# Reading the interface of a CheW minibinder

The target is the chemotaxis protein CheW from Bacillota: MKSVLHLLTALRAVSQETGKARVVMEQTDQQFIVIELGGEEYALPISGIYEIIKMQKITEVPNSRFFMEGVTNLRGKIVPIISLRRRFGMEEAAAGRSTRIVVVNHDDEIVGMVVDCVQQVIQLDSIEEPGESAAGIDSRYFSGIGYFGEAFVTLLNIGSILR

The starting design is a minibinder of 91 residues: GLKYKVYVNVLENNDLSDKEPGIQEVTAEEKDGILYINIKKSVFEKAKATSEEVTVLVFIRIYDEDGNEVGMEPFTFKVPTIDVEIELPLN

Folding the sequences together gives this model.
Amino acid sequence: MKSVLHLLTALRAVSQETGKARVVMEQTDQQFIVIELGGEEYALPISGIYEIIKMQKITEVPNSRFFMEGVTNLRGKIVPIISLRRRFGMEEAAAGRSTRIVVVNHDDEIVGMVVDCVQQVIQLDSIEEPGESAAGIDSRYFSGIGYFGEAFVTLLNIGSILR
Amino acid sequence: GLKYKVYVNVLENNDLSDKEPGIQEVTAEEKDGILYINIKKSVFEKAKATSEEVTVLVFIRIYDEDGNEVGMEPFTFKVPTIDVEIELPLN
């Protein structure tokens, strides 16, 4: 397939009819979603995201790992839910109005991750190796530092987080 | 053939926080190798969008004839806050 290396996508109306816009997708570069956790920003590729939902009832599972919140029913699927705050050794926080569950598909497993906030979608200019650990968090949970404009964001390693 | 279900989240001013009503299902129909995704203005009204243009996060679920989920594709689009049809060629 050739939709392809350096295609920049301009989304645009193809036609308008009776107050309706048409948008034809052209191939885009990989995008990342920015989440907030403990006052810090992190990002993960949208290609691994199954969906993003508001907090809902989570049923605790006895004898589960310390970072597991439990399970929830997502339209008939039983989805394990983990706390990224606990995974990273951060202080617990009550769920707020901005709290979201980011459901990821990793190696054919669907797992939800509780985050403080989902902020934006970005495209990265470049990715560098992870440097020093921020806030003392184990660097194995990061896959790199992503740069976009004059800003940067720590990229999450989902495989390491879910291990 | 394959069946498609499509869900969206609306992002306004790069913020999915308190304004977003949660994921919403939208209608989609496949015709001649193109998936037509229709987002009614009410989707943006439920999201309480105030801008004339927003970003939508689109999650496409693909099912076989037996109802098994066989694929999933996430996309984003910047769209005006009116009735929108997204044309997605299927390869």
């Amino acid at each position: 397939m050739k939709s392809v290396l350096h295609l920049l996508t301009a989304l645009r109306a193809v036609s308008q009819e009776t107050g309706k816009a048409r948008v034809v997708m052209e191939q885009t570069d990989q995008q990342f979603i920015v989440i907030e956790l403990g006052g810090e920003e992190y990002a993960l590729p949208i290609s691994g995201i199954y969906e993003i939902i508001k907090m809902q009832k989570i049923t605790e599972v006895p004898n589960s790992r310390f970072f597991m919140e439990g399970v929830t029913n997502l339209r008939g699927k039983i989805v394990p839910i983990i706390s990224l705050r606990r995974r990273f050794g951060m202080e617990e926080a009550a769920a707020g109005r901005s709290t979201r569950i980011v459901v990821v598909n990793h190696d054919d497993e669907i797992v939800g991750m509780v985050v403080d906030c989902v902020q934006q979608v970005i495209q990265l200019d470049s990715i560098e190796e992870p440097g020093e650990s921020a806030a003392g968090i184990d660097s194995r949970y990061f896959s790199g530092i992503g740069y976009f404009g004059e800003a940067f964001v720590t990229l999450l390693n989902i495989g390491s987080i879910l291990r | 053939g394959l069946k498609y279900k499509v869900y969206v989240n609306v992002l306004e001013n790069n913020d999915l926080s308190d304004k977003e009503p949660g994921i919403q299902e939208v209608t989609a129909e496949e015709k001649d190798g193109i998936l037509y995704i229709n987002i009614k203005k009410s989707v943006f009204e439920k999201a309480k969008a105030t801008s004339e243009e927003v970003t939508v996060l689109v999650f496409i679920r693909i099912y076989d004839e037996d109802g098994n989920e066989v694929g999933m594709e996430p996309f984003t689009f910047k769209v005006p806050t009116i009735d929108v049809e997204i044309e997605l060629p299927l390869n």

The site on CheW includes a strand from K20 to V24 with backbone available for pairing, a largely hydrophobic patch from I46 to I53, and another strand from V118 to V121. The target's basic R75, R97 and R100 border these surfaces. All structures and changes in binding described here come from computation, not measurement.

Each mutant is built on the running best and compared with it. Residues belong to the binder unless attributed to CheW or the target.

## The central patch and its surroundings

Binder R61 rests against CheW Y50 and forms a salt bridge with CheW E51, but lies near the like charge of CheW R75. Will the target be bound less tightly after R61H?

Prediction: No, far more tightly, and this mutant becomes the running best. H61 packs against and hydrogen-bonds to the target's Y50 and E51, while Y7 gains contact with CheW R75. A compact, hydrogen-bonding ring probably suits this spot, and it may also ease the charge repulsion.

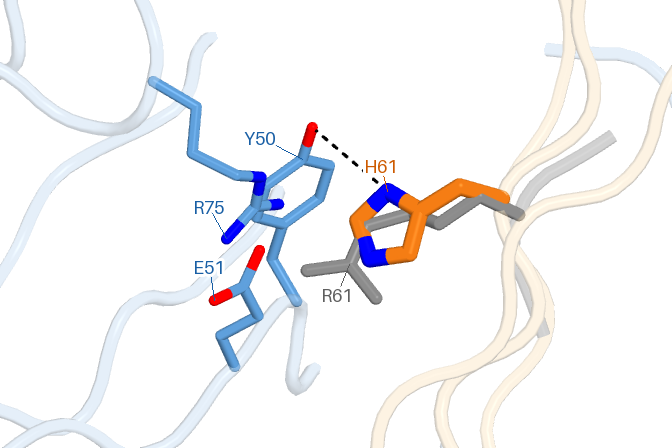
R61H beside CheW Y50, E51 and R75, with the old side chain in gray, the new one in orange and target residues in blue. These views use one predicted model apiece and draw its polar contacts as dashes; only those that persist from model to model count as bonds in the text.

Loop residue P21 only grazes CheW K54. Would P21Q hurt the binder's grip on the target?

Prediction: Yes, it would weaken binding, so proline stays. Q21 also just grazes CheW K54. Nearby, E20 replaces D18 in a salt bridge with CheW R97, and the backbones of L16 and S17 lose hydrogen bonds to the target's V118 and R100. Proline may help by holding the loop in shape.

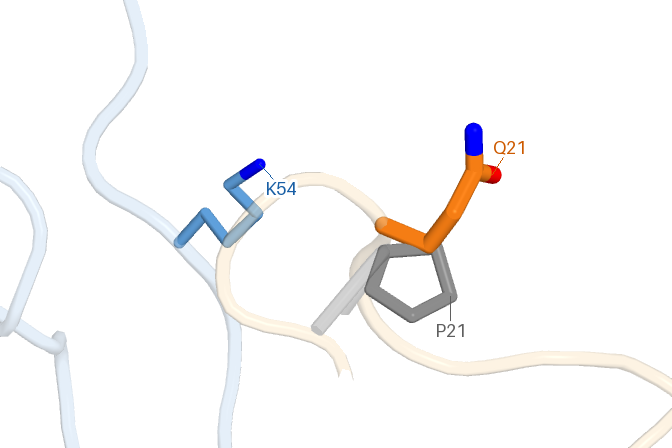
P21Q beside CheW K54.

G22 makes marginal contact with CheW K54, while H61 bonds to the target's Y50 and E51. Do G22Y and H61I together make the association less stable?

Prediction: Yes, far less stable, and neither is kept. No reliable bound structure emerges. Isoleucine cannot make histidine's side-chain hydrogen bonds, and tyrosine may not fit where glycine did, but the two effects cannot be separated.

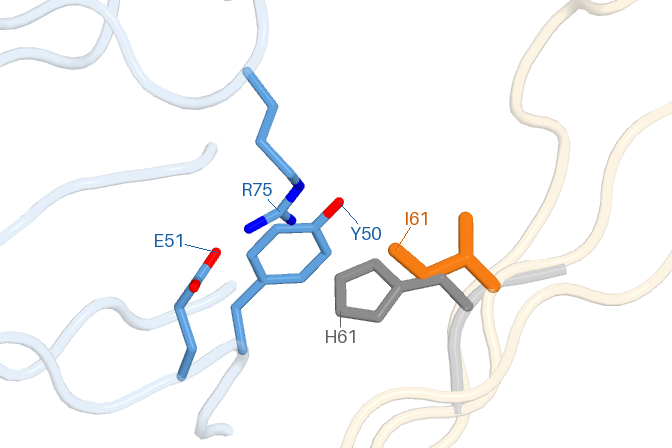
H61I with CheW Y50, E51 and R75.

I62, on the binder's fourth strand, brushes CheW V4. Does I62S reduce binding to the target?

Prediction: Yes, it reduces it, and isoleucine stays. S62 has no lasting target contact, and L16 loses its backbone bond to CheW V118. The local contacts explain little; a small polar residue may support the binder's own sheet less well.

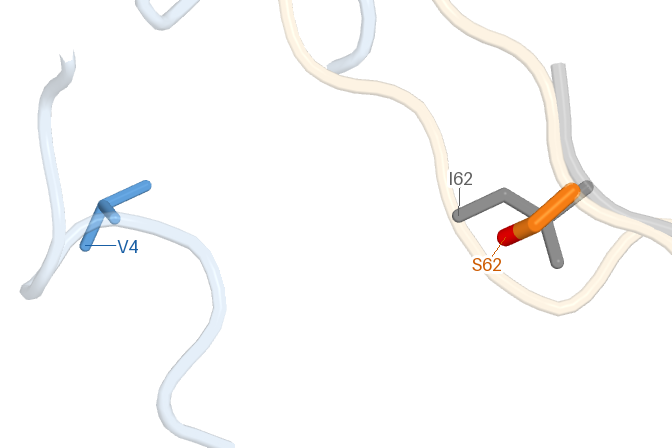
I62S near CheW V4.

V84, on the sixth strand, lightly contacts the target's A21 and V23. What's the binding verdict on V84I?

Prediction: Indifferent, with no real change, so the running best keeps valine. I84 settles against CheW A21, but the extra carbon apparently adds little.

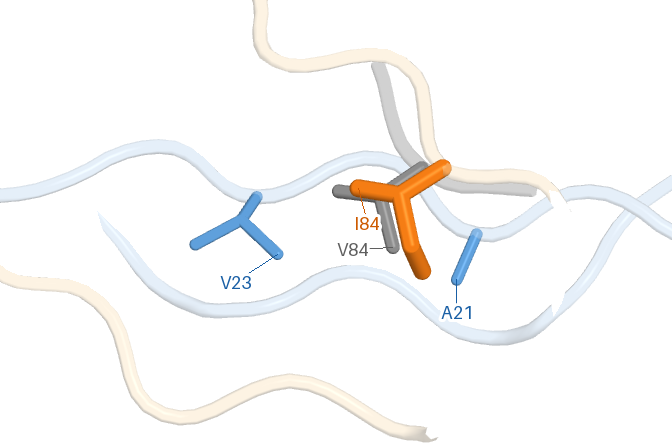
V84I beside CheW A21 and V23.

F59, on the fourth strand, lies against the target's I49, Y50 and E51. Will CheW be bound less tightly after F59K?

Prediction: Yes, far less tightly, and the mutant is dropped. The binder can no longer be placed on CheW with confidence. Replacing an aromatic ring with a flexible, charged chain probably removes central packing and puts a charge in hydrophobic surroundings.

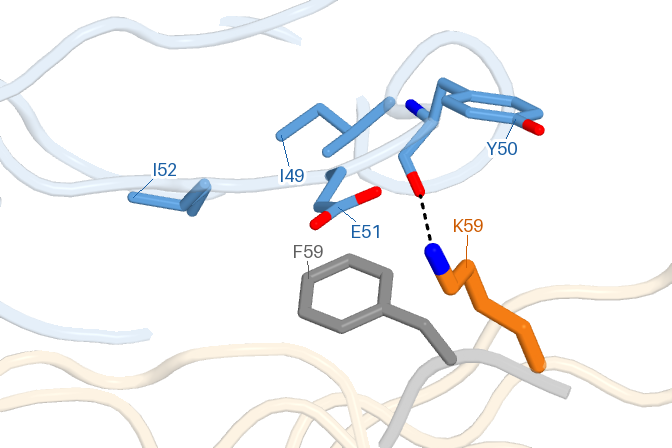
F59K with CheW I49, Y50, E51 and I52.

## The binder's long loop and fifth strand

In the loop, S17 hydrogen-bonds through its backbone to CheW R100. Would S17E hurt the binder's grip?

Prediction: Yes, it would weaken binding greatly, so serine remains. E17 leans on CheW R97 instead, and the K19 backbone bonds to CheW K54. Meanwhile D15 and L16 lose their backbone pairing with the target's Q119 and V118, along with L16's packing there. Glutamate looks like a natural partner for nearby arginines, yet it seems to draw the loop off the target strand.

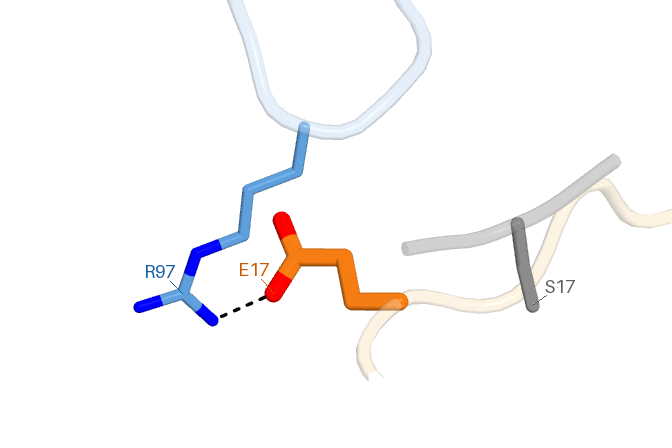
S17E near CheW R97, with the old binder superimposed on the new pose.

F75, on the fifth strand, contacts the target's L5 and M25. Loop residue D83 touches CheW K20 and pairs with the backbone of CheW A21. Do F75R and D83H together make the association less stable?

Prediction: Yes, it becomes less stable, and both are discarded. H83 keeps the contacts of aspartate, but R75 on the binder finds no steady partner, and D15 loses its bond to CheW Q119. Lost aromatic packing is a plausible cause, although neither mutation is tested alone.

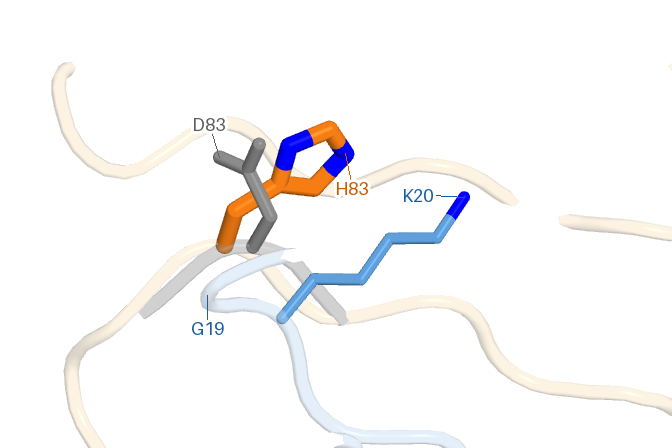
D83H beside CheW G19 and K20.

M72, also on the fifth strand, sits against CheW Y50. Does M72Y reduce binding?

Prediction: No, binding holds, and without a gain methionine stays. Y72 keeps that contact, reaches CheW N105 and hydrogen-bonds to the backbone of CheW S47. Elsewhere I62 meets CheW L5, while D18 loses its salt bridge to CheW R97. There appears to be room for a ring here, but added contacts need not bring a net benefit.

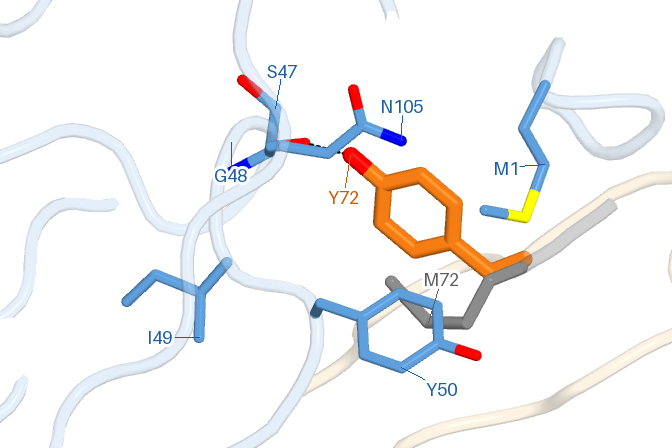
M72Y among CheW M1, S47, G48, I49, Y50 and N105.

L16 packs against CheW V118, and its backbone bonds to the target's V118 and R100. T76 hydrogen-bonds to CheW Q31 and nestles among the target's Q31, I46 and V121. What's the verdict on L16M with T76Y?

Prediction: Unfavorable, with weaker binding, so the pair is set aside. M16 packs against the target's I52, R100 and V118, keeping only the backbone bond to the last. Y76 still touches the target's Q31 and V121 but loses the hydrogen bond and the contact with CheW I46. F75 gains CheW L8. Tyrosine may be too large for threonine's niche, though either mutation could be responsible.

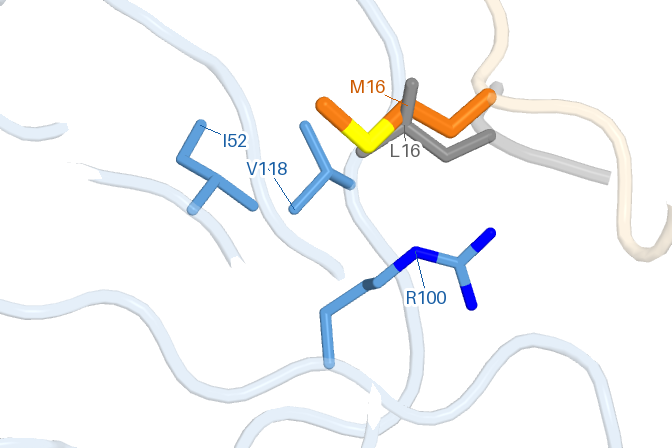
L16M with CheW I52, R100 and V118.

The running best therefore still has L16 against CheW V118. Will the target be bound less tightly after L16W alone?

Prediction: No, about equally tightly, and leucine is retained. W16 spreads over the target's I52, V118 and Q119, while the backbone bonds from binder positions 15 and 16 disappear. Broader packing may compensate, which suggests those bonds are not indispensable.

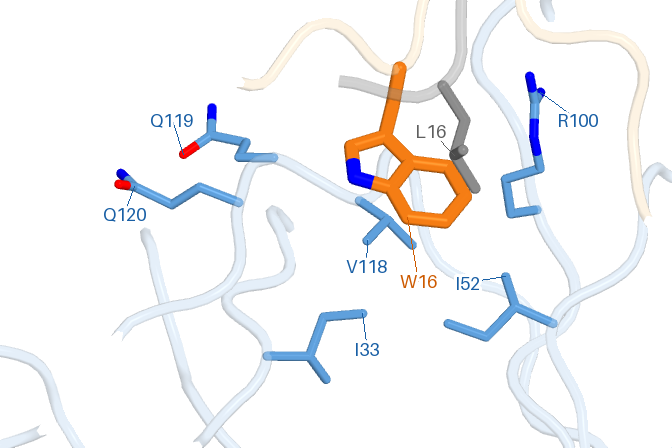
L16W among CheW I33, I52, R100, V118, Q119 and Q120.

L11, on the strand leading into the loop, just reaches the target's Q119 and V121. Would L11Y hurt the binder's grip?

Prediction: Yes, it would weaken binding sharply, and it is not kept. Y11 rests on CheW V121, but N9 loses its hydrogen bond to the backbone of CheW I52. The larger ring may push this strand out of position.

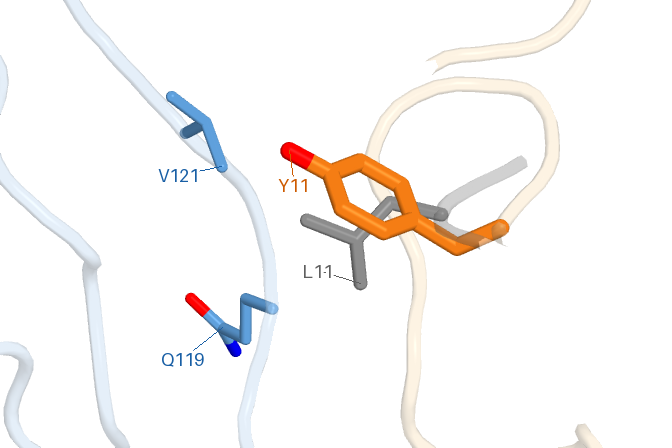
L11Y beside CheW Q119 and V121.

## In and around the target's I46 to I53 stretch

D15 pairs backbone to backbone with CheW Q119, and P74, on the fifth strand, touches the target's I46 and S47. Do D15K and P74S together make the association less stable?

Prediction: No, it becomes more stable, and both enter the running best. S74 stays against CheW I46 and hydrogen-bonds to the backbone of CheW I49, while K15 only skims the target's V118 and Q119. H61 gains a bond to the CheW Y50 backbone, and M72 reaches the target's I49 and N105. Serine may let the sheet seat more closely, but the charge reversal at binder position 15 could also contribute.

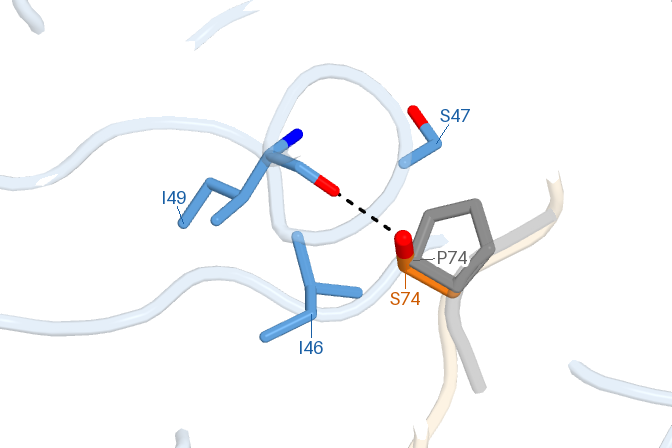
P74S with CheW I46, S47 and I49.

Back in the loop, D18 now lies against CheW R97 without a salt bridge. Does D18Y reduce binding?

Prediction: No, binding holds, and the running best is unchanged. Y18 lies against the same arginine, and L11 picks up CheW Q120. A negative charge seems unnecessary here.

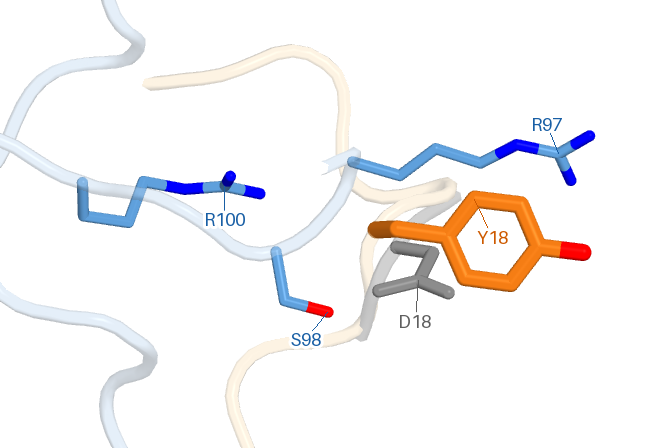
D18Y near CheW R97, S98 and R100.

Further along the loop, I23 contacts CheW E51. What's the binding verdict on I23P?

Prediction: Favorable, with stronger binding, and the mutation is carried forward. P23 lies along the target's E51, I52 and I53. L11 gains CheW Q120, F59 gains CheW I46, and the E20 backbone switches its bond from CheW K54 to CheW R100, though D83 loses a backbone bond to CheW G19. Proline probably steadies the loop in a shape that fits the patch.

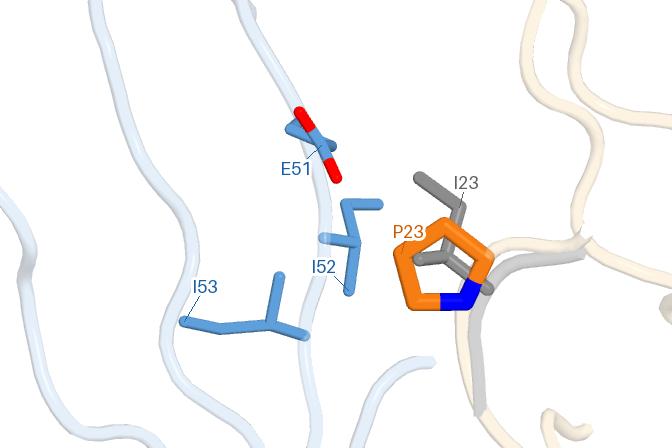
I23P beside CheW E51, I52 and I53.

H61 now rests on CheW Y50 and hydrogen-bonds to both its side chain and its backbone. Will the target be bound less tightly after H61W?

Prediction: Yes, far less tightly, so histidine stays. W61 touches the target's Y50 and E51 but makes neither bond. M72 loses its packing with CheW N105 and T76 with CheW Q31, and E20 switches back to CheW K54. New hydrogen bonds from E73 to CheW S3 and from S74 to the CheW I46 backbone do not make up the difference. This position seems to need histidine's size and polarity, beyond simply an uncharged ring.

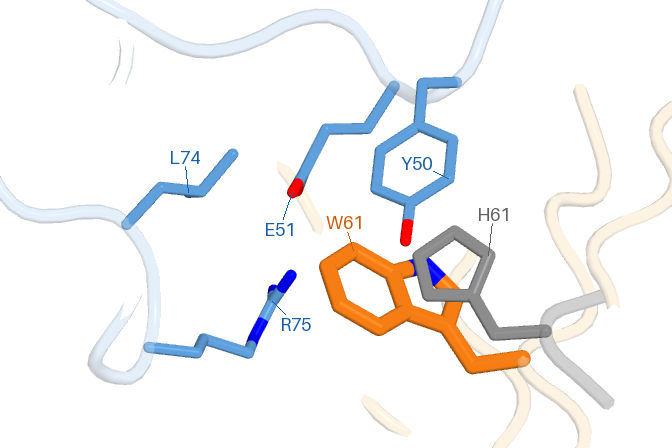
H61W with CheW Y50, E51, L74 and R75.

## The whole interface

The best design overall carries D15K, I23P, R61H and P74S, and is predicted to bind far better than the start: GLKYKVYVNVLENNKLSDKEPGPQEVTAEEKDGILYINIKKSVFEKAKATSEEVTVLVFIHIYDEDGNEVGMESFTFKVPTIDVEIELPLN

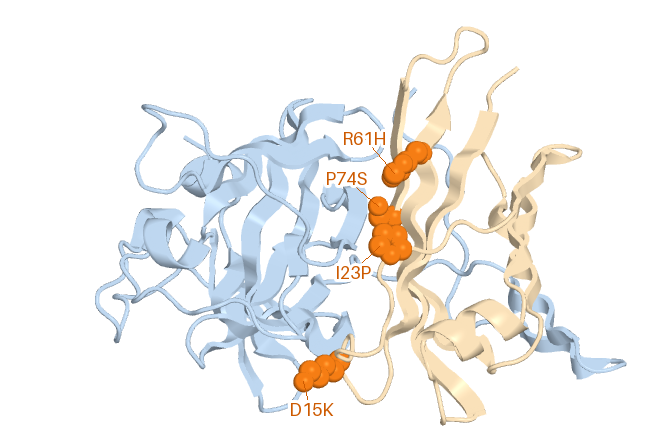
The final complex, with CheW in pale blue, the binder in pale orange and side chains that differ from the start as orange spheres.

At the center, the predictions favor an aromatic F59 over CheW's I46 to I52 stretch and a compact, hydrogen-bonding H61 at CheW Y50. Beside them, the favored design places small polar S74 and T76 where they can bond to the target's I49 backbone and Q31, and hydrophobic F75 against CheW M25, although the evidence for these three comes from paired mutations. D83, E85 and E87 pair with the target backbone from A21 to M25, and the two glutamates form salt bridges with CheW K20 and R22. That arrangement is modelled in both the starting and final designs but is largely untested.

In the long loop, the predictions favor prolines at binder positions 21 and 23, serine at 17 and a hydrophobic residue at 16 against CheW V118. Larger side chains can fit at binder positions 16, 18, 72 and 84, with no expected gain. The changes to avoid, by these predictions, are a positive charge at binder position 59 or 61, an oversized ring at 11 or 61, glutamate at 17, and polar replacements for P21 or I62, two residues that seem to matter even though they scarcely meet CheW.